# Reading an Arginine-Rich Surface: A Nanobody Against a Bacterial HTH Domain

The target was an HTH cro/C1-type domain-containing protein from bacteria, a member of a fold family best known for binding DNA. The site posed a problem of charge. R8, R11, R19, R20, R25, K40 and R43 crowded it with positive charge, while only E16 and E42 offered the opposite sign. Between them lay small greasy patches at L12, L24, P35 and I45. A binder therefore had to supply negative charge without wasting the hydrophobic ground.

The binder was a nanobody, numbered sequentially along its chain. In the starting design, CDR3 brought most of the acids (D101, D102, E104, D112), CDR2 added D54, and CDR1 laid F32 over the target's Q15, R19 and S23. Structures and binding changes alike were computed by a model, not measured at the bench.

Target sequence: MDFGTYIREARLRLQEEDRRTYSLRQVAERVGIEPSYLSKIERGIFPPPSEETIVLIAQELHEDKDVLLAMAGKLSSDLKAIITARPKLFAQVLRQMKQMPDDAILEISREVKDGDW

Starting nanobody, the first template: QVQLVESGGGLVQTGDSLRLSCAASGRTSSIFTMGWFRQAPGKERELVAAIDLDEDDIYYADFAKGRFTISRDNAKNMLYLRMSSLKPEDTAVYYCAAALDDLEDPEPDYFDYWGQGTQVTVSS

Computed backbone of the complex, before any changes:
């Protein structure tokens, strides 16, 4: 699912619960962009916007900013800092995880979360 | 999911009037904008009229101003286009359309649901 489709579906789901708060115009206004710009992003006519704008969209739509950034082909500054602090380790880990099925990745995520670190 | 069904098209003479109807069904509460578009053979689909369902803002193409009237009946989920002083150049397939967004610029690419169209033919 591309970035534009993802955010449009997220916004439309919220709009079903609160028609005016999550309309195209109201979300665009709160993000600080033109409604037509948001519409073109959502419909895939325009590429994903800047990292700053994506973070604001994530905040307004109650979405994870790092998920939206990844869908836009971007990585947040704090995730970049984590990776660049230990580049050999994270390159190895990501390459090893590339071949894993989703349930195996979720198991690792649970172990990381629940572990004594 | 919204379904749109047009009716009221047909063959008429220059100068006649005609009223098109569009019945909306399904999740109609999610619609922000409805409109009429038309497409003549060999031409691109073009706006005729659109209406914002919350603010009742109405948009008309220049060729429609003074001759065409868009209206709606919310209780019946109906959209209408009353066409008067019809000309041969009004001959086209007329489409009902609905958008899930509150559009400022009602262009075809921004409408999410479309009817199958109804033919209007205006003879000399």

## 1. I58T and E104I

As a variant of the template, I58T with E104I was predicted to be a stronger binder of the target. Both mutations were carried forward. Position 58, in CDR2, had no steady target contact before or after. In CDR3, E104 had packed against the target's R25 and formed a salt bridge with it; I104 made no steady contact at all. Its neighbor L103 gave up a backbone hydrogen bond to R25 but gained packing on L24 and S36. That extra hydrophobic contact may have repaid the lost charge pair, though the contacts did not settle the matter.

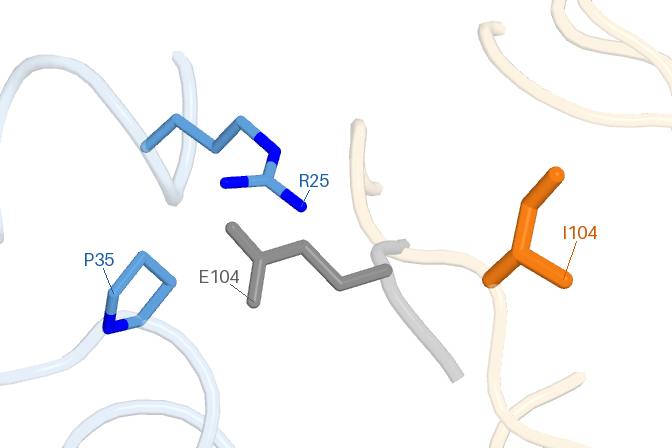
E104I in CDR3, with the old side chain in gray, the new one in orange and the target's R25 and P35 in blue. Each close-up shows one of several predicted models, with close polar atoms joined by dashes; some don't hold up in repeat predictions, and the text doesn't count them.

## 2. S30T, F32L, D101E and D112P

Computed S30T, F32L, D101E and D112P vs. the template: strongly negative for binding. The template stayed as it was. In CDR1, S30 had only grazed Q15 and R19, whereas F32 had packed on Q15, R19 and S23. In CDR3, D101 had bridged R8, R11 and R43 and packed on L24, despite sitting near the like-charged E42, and D112 had bridged R8 and R43. The model could not place the variant with confidence, so no new contacts could be read. Proline at 112 carries no charge to offer two arginines, a likely part of the loss, but four mutations shared the blame.

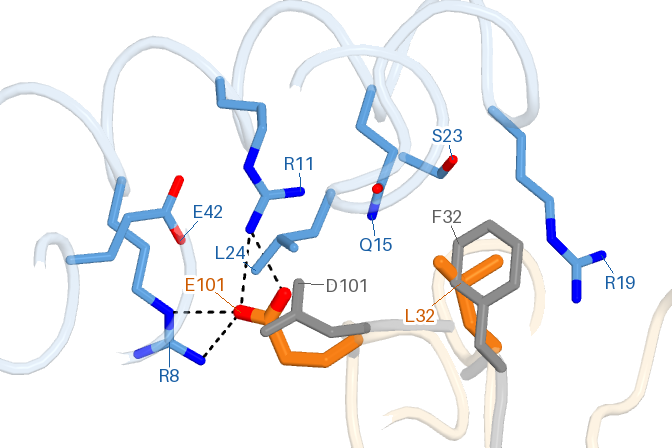
D101E and F32L, shown with target residues R8, R11, Q15, R19, S23, L24 and E42.

## 3. S29A, F32T, D54E and D109S

Applied to the template, S29A, F32T, D54E and D109S together were predicted to disfavor binding by a wide margin, and the template was kept. In CDR1, A29 lost the backbone hydrogen bond that S29 had made to R19, and I31 lost its own. T32 replaced the packing of F32 with a hydrogen bond to R19. In CDR2, E54 kept a salt bridge with R19 but not the one with R20. In CDR3, S109 merely grazed R43, where D109 had made a backbone hydrogen bond. D102 gained a salt bridge with R25 while losing its hydrogen bond to S23. Threonine is small and not aromatic, so it probably could not cover the surface that F32 had covered.

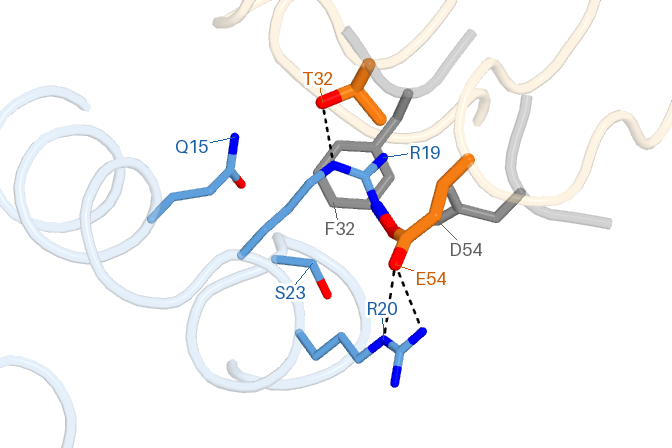
F32T and D54E, shown with target residues Q15, R19, R20 and S23.

## 4. R27P, F32Y, D54E and L100V

R27P, F32Y, D54E and L100V, compared with the template, were predicted to reduce affinity for the target severely. None was adopted. Y32 packed on Q15, R19 and S23 just as F32 had, and V100 in CDR3 kept both the packing on L12 and the backbone hydrogen bond to Q15. P27 lost a slight contact with E16. E54 held R19 but released R20, which the neighboring E55 picked up. L103 lost its packing on L24 and S36, which may have cost some hydrophobic contact. Even so, the contacts did not account for so large a drop.

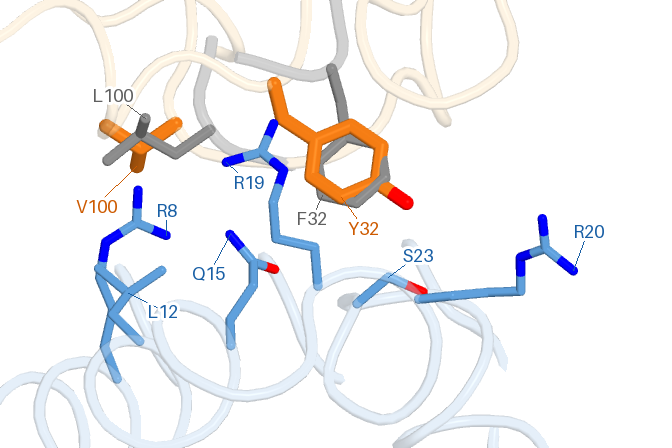
F32Y and L100V, shown with target residues R8, L12, Q15, R19, R20 and S23.

## 5. I31V and F32L

If we introduced I31V and F32L, what we saw in the model was looser binding, so the template stood. Both positions lie in CDR1. I31 had made a backbone hydrogen bond to R19; V31 only brushed that residue. F32 had packed on Q15, R19 and S23, while L32 packed on R19 alone. Farther off, in CDR3, L103 recovered a backbone hydrogen bond to R25 but lost its packing on L24. Leucine is greasy but lacks an aromatic ring, which may explain its poorer coverage here. The two mutations were not separated.

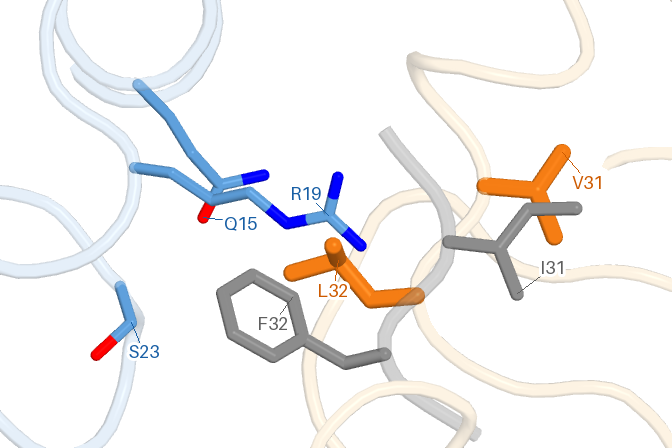
F32L and I31V, shown with target residues Q15, R19 and S23.

## 6. R27H, I31E, F32W and D109W

As a variant of the template, R27H, I31E, F32W and D109W combined were predicted to be a weaker binder of the target, and the template was retained. The nanobody's pose shifted. H27 and E31 made no steady contact, and W32 packed only on R19. W109, in CDR3, gained packing on S39, K40, R43 and I45, but the backbone hydrogen bond of D109 to R43 was gone. D54 also lost its salt bridge with R19. The new packing at 109 apparently did not repay what the shift cost, and with the whole pose moved, no single mutation could be judged.

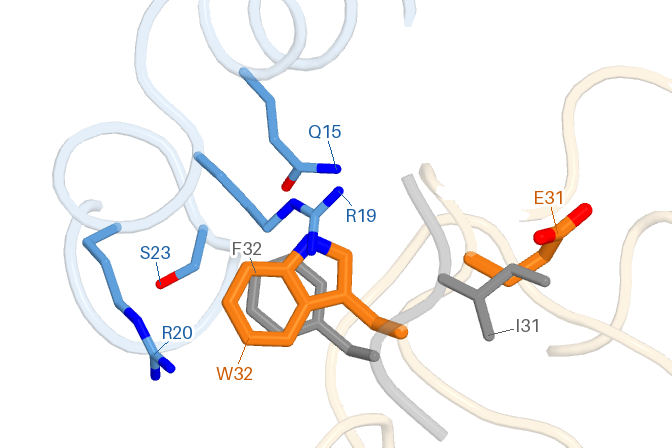
F32W and I31E, shown with target residues Q15, R19, R20 and S23.

## 7. P106T and Y110F

Computed P106T and Y110F vs. the template: flat for binding. The template was left unchanged. Both mutations sit in CDR3. Position 106 had no steady target contact with either residue. Y110 had packed on R43 and made a backbone hydrogen bond to it; F110 kept the hydrogen bond, though the packing was no longer seen. Phenylalanine is tyrosine without its hydroxyl, so that hydroxyl probably contributed little.

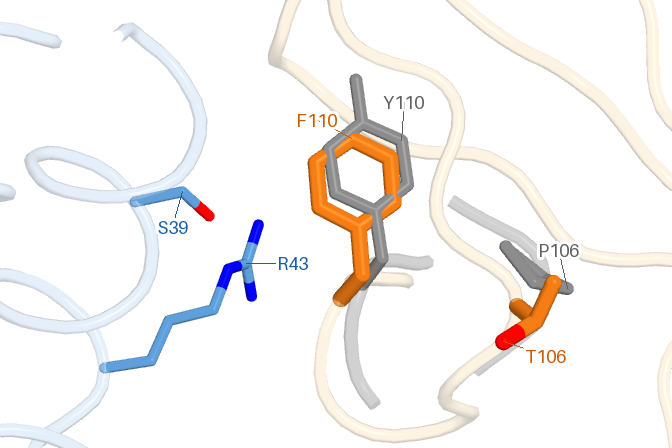
Y110F and P106T, shown with target residues S39 and R43.

## 8. F32Y, D52E, Y110F and F111Y

Applied to the template, F32Y, D52E, Y110F and F111Y were predicted to be binding-neutral as a set, and they were not carried forward. Y32 preserved the packing on Q15, R19 and S23, and its side chain added a hydrogen bond to the backbone of R19. D52 in CDR2 and F111 in CDR3 had no steady contact, nor did their replacements. F110 kept its backbone hydrogen bond to R43 and now packed on S39, K40, R43 and I45. Both 32 and 110 stayed aromatic, which may be why little changed; the added contacts brought no predicted gain.

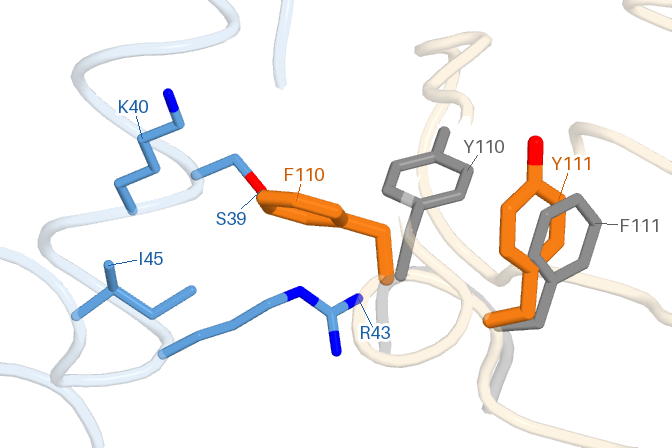
Y110F and F111Y, shown with target residues S39, K40, R43 and I45.

## 9. S29Y, L100F, D101I and D102G

S29Y, L100F, D101I and D102G, compared with the template, were predicted to reduce affinity for the target drastically. The template did not move. The model gave no trustworthy placement, so only the old contacts could be discussed. S29 had made a backbone hydrogen bond to R19, and L100 had packed on L12 with a backbone hydrogen bond to Q15. D101 had bridged three arginines. D102 had hydrogen-bonded to S23 and to the backbone of L24 and R25, while packing on R25. Replacing both aspartates removed two negative charges from an arginine-rich surface, a plausible cause of much of the damage.

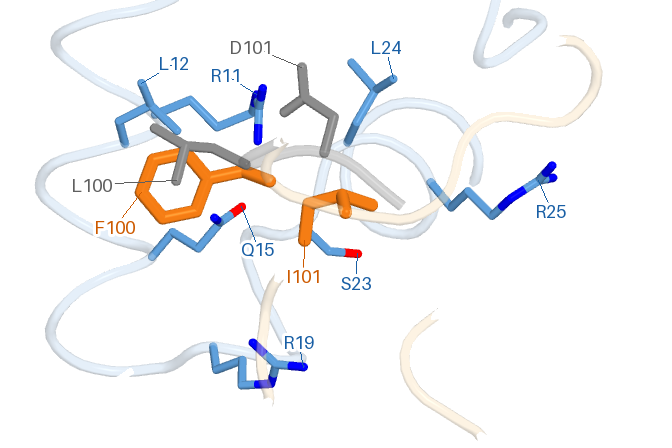
D101I and L100F, laid onto the earlier design's pose, with target residues R11, L12, Q15, R19, S23, L24 and R25.

## 10. I31D, D54E, D101Y and D102H

If we introduced I31D, D54E, D101Y and D102H, what we saw in the model was much looser binding, and all four were dropped. Once more the predicted complex was too uncertain to read. At stake were the backbone hydrogen bond of I31 to R19, the salt bridges from D54 to R19 and R20, and the whole network of D101 and D102. Tyrosine at 101 is neutral and cannot form the salt bridges that D101 had made to R8, R11 and R43. The acid introduced at 31 evidently did not compensate.

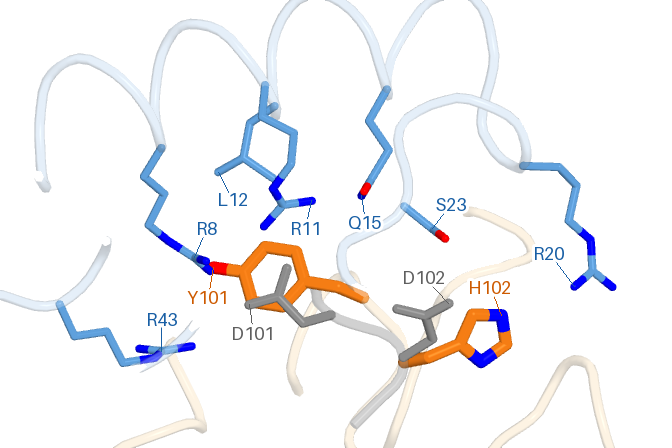
D101Y and D102H, laid onto the earlier design's pose, with target residues R8, R11, L12, Q15, R20, S23 and R43.

## 11. S30L, F32Y, A99G and I104F

As a variant of the template, S30L, F32Y, A99G and I104F were predicted to make an equally effective binder of the target, so the template remained. L30 turned a glancing contact into packing on Q15 and E16, plus a backbone hydrogen bond to Q15. Y32 again kept the packing of F32 and hydrogen-bonded to the backbone of R19. Positions 99 and 104, both in CDR3, had no steady contact before or after. The contacts did not show why the gains in CDR1 failed to register; the rim near Q15 and E16 is polar, so a greasy leucine may have earned little there.

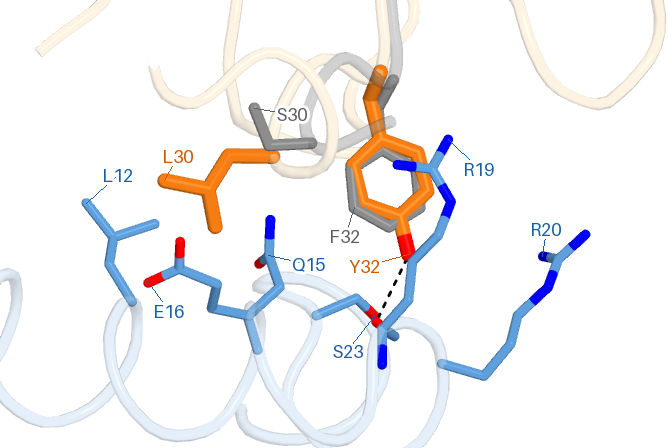
F32Y and S30L, shown with target residues L12, Q15, E16, R19, R20 and S23.

## 12. D101Q and D102G

Computed D101Q and D102G vs. the template: strongly negative for binding. The template was kept. This variant touched only the two neighboring aspartates of CDR3, and the model lost its confident pose. Gone with it were the salt bridges of D101 to R8, R11 and R43, and the hydrogen bonds of D102 to S23 and to the backbone of L24 and R25. Glutamine is polar but uncharged, and glycine has no side chain, so the pair probably failed for lack of negative charge. Which aspartate mattered more could not be told.

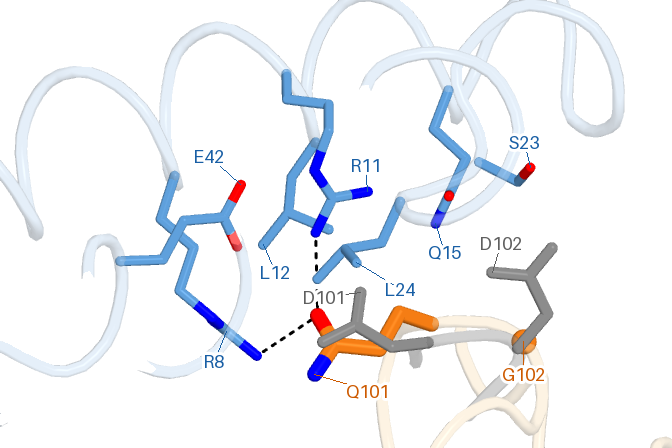
D101Q and D102G, shown with target residues R8, R11, L12, Q15, S23, L24 and E42.

## 13. D54H, L100P, D102A and Y110I

Applied to the template, D54H, L100P, D102A and Y110I were predicted to disfavor binding heavily, and nothing was carried over. No reliable pose emerged. The template had used D54 to bridge R19 and R20, L100 to pack on L12, D102 to hydrogen-bond around S23, L24 and R25, and Y110 to pack on R43. Alanine at 102 has neither charge nor hydrogen-bonding side chain, which likely hurt, but the four changes could not be disentangled.

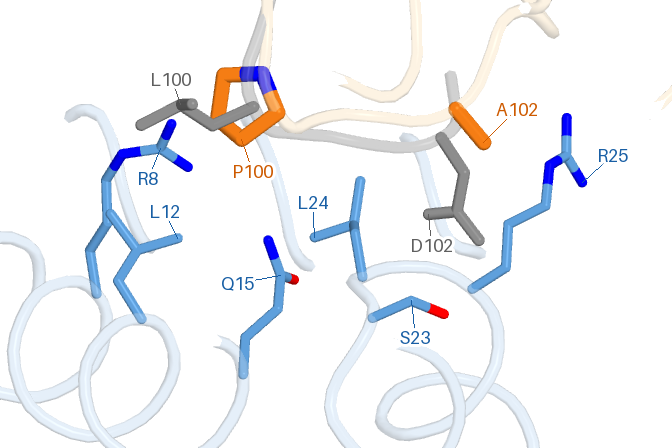
D102A and L100P, laid onto the earlier design's pose, with target residues R8, L12, Q15, S23, L24 and R25.

## 14. S29T, D54S, D109N and Y110T

S29T, D54S, D109N and Y110T, compared with the template, were predicted to reduce affinity for the target by a large amount. The template held. T29 kept the backbone hydrogen bond to R19. S54 made no steady contact, so the salt bridges to R19 and R20 vanished. N109 only skimmed R43 and I45, and T110 still packed on R43 but lost its backbone hydrogen bond. I104 gained packing on L24 and R25, while L103 lost its packing on L24 and S36. Serine is uncharged, so the loss of D54's two salt bridges was a reasonable suspect.

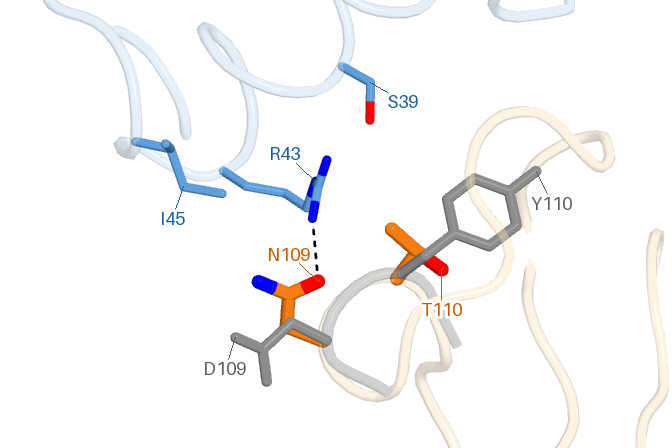
Y110T and D109N, shown with target residues S39, R43 and I45.

## 15. F32W, D105M, Y110F and F111Y

If we introduced F32W, D105M, Y110F and F111Y, what we saw in the model was tighter binding. All four entered the template. W32 packed on Q15, R19, R20 and S23 and hydrogen-bonded to Q15, reaching one more arginine than F32 had. M105, in CDR3, packed on S36, where D105 had made no steady contact. F110 kept its backbone hydrogen bond to R43 and packed on S39, K40, R43 and I45; Y111 barely met R43. Since Y110F and F111Y had already appeared in a neutral set, the larger aromatic at 32 and the methionine at 105 were the likelier sources of the gain, though neither was isolated.

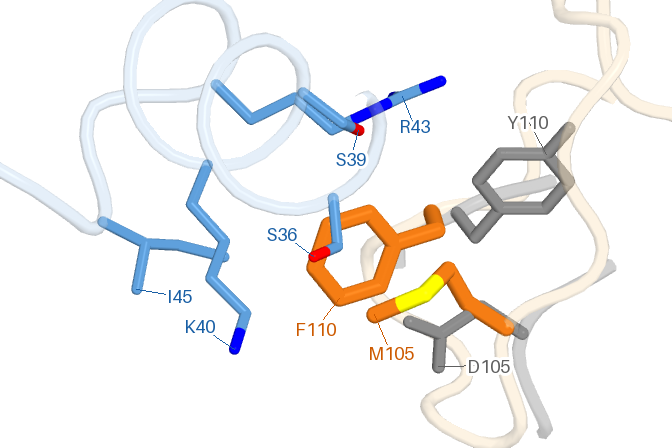
Y110F and D105M, shown with target residues S36, S39, K40, R43 and I45.

## 16. L103G and F110L

As a variant of the new template, L103G with F110L was predicted to be a weaker binder of the target, and the template stayed. Both positions lie in CDR3. L103 had packed on L24, P35 and S36; G103 just skirted R25, P35 and S36. L110 kept the backbone hydrogen bond to R43 but packed only on S36 and S39. Elsewhere, R27 lost its salt bridge with E16, D54 lost R19 and L100 lost L12, while new salt bridges joined E55 to R20, D102 to R25 and E107 to K40. Glycine has no side chain to cover the greasy patch, a probable contributor.

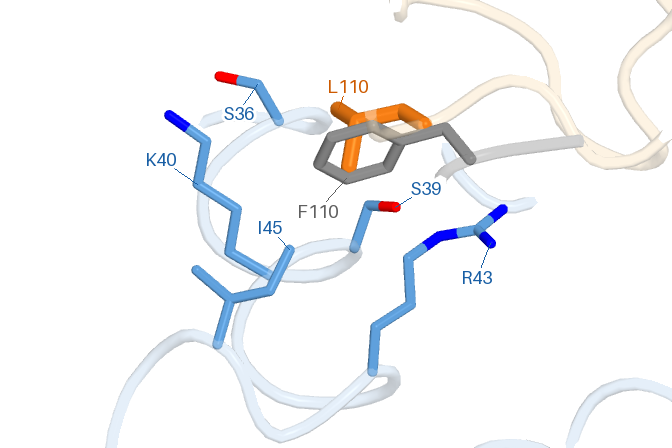
F110L, shown with target residues S36, S39, K40, R43 and I45.

## 17. I31K, L100Y, D101E and D102E

Computed I31K, L100Y, D101E and D102E vs. the template: strongly negative for binding. The template was unchanged. The model again offered no dependable pose, so the fate of each contact was unknown. D101E and D102E kept the negative charge but lengthened the side chains, so charge alone was evidently not enough to rescue this combination. K31 also brought a positive charge close to R19, which would be expected to repel it.

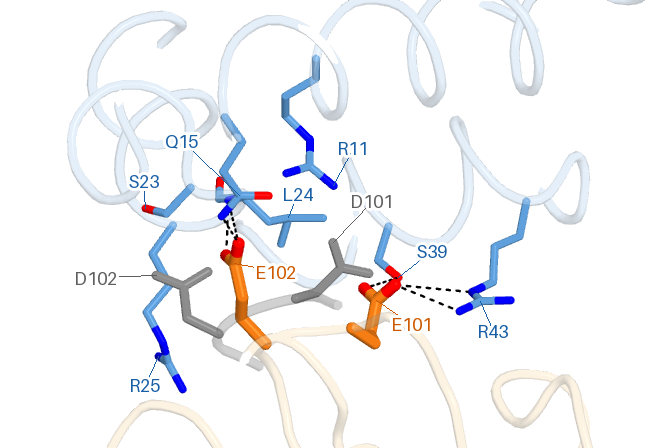
D101E and D102E, shown with target residues R11, Q15, S23, L24, R25, S39 and R43.

## The best design and what this target wants

The best design overall was the template formed by F32W, D105M, Y110F and F111Y on top of I58T and E104I. It was predicted to bind far better than the starting nanobody.

Final sequence: QVQLVESGGGLVQTGDSLRLSCAASGRTSSIWTMGWFRQAPGKERELVAAIDLDEDDTYYADFAKGRFTISRDNAKNMLYLRMSSLKPEDTAVYYCAAALDDLIMPEPDFYDYWGQGTQVTVSS

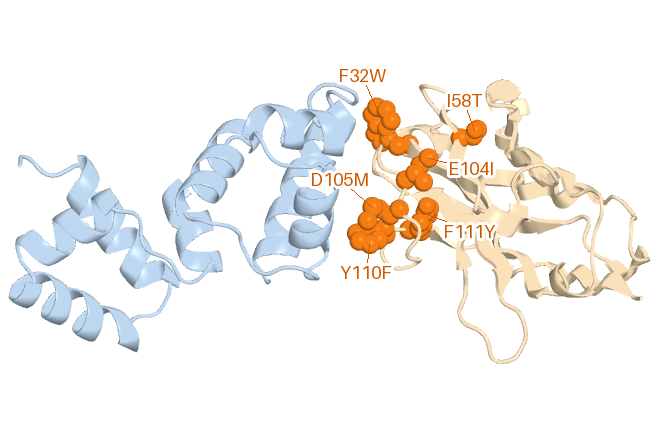
The whole final complex, with the target in pale blue, the binder in pale orange and the side chains that differ from the start as orange spheres.

The predictions favored a binder that met this basic surface with well-placed acids. D101 and D102 formed the core, facing R8, R11, R43 and the S23 to R25 stretch. Replacing the pair with neutral residues was heavily penalized, and glutamates fared no better in the mixed sets that contained them. D54, facing R19 and R20, and D112, facing R8 and R43, looked valuable too, but were only ever changed alongside other residues.

Position 32 favored an aromatic side chain over Q15, R19 and S23. Tyrosine was tolerated in two neutral sets, and tryptophan appeared in the best design but also in a weaker one whose pose had shifted. Leucine and threonine occurred only in weaker variants. L100 and L103 supplied hydrophobic contact to L12 and to the L24, P35 and S36 patch, and position 110 accepted phenylalanine as readily as tyrosine. Not every acid was needed: isoleucine at 104 and methionine at 105 both belonged to improved sets.

The backbone hydrogen bonds of S29, I31 and D109 also deserved protection, since variants that disturbed them tended to be weaker, though never in isolation. What to avoid, then, was neutralizing the D101 and D102 pair, adding positive charge near R19, shrinking the side chains at 32 or 103, and assuming that every extra contact would improve predicted binding.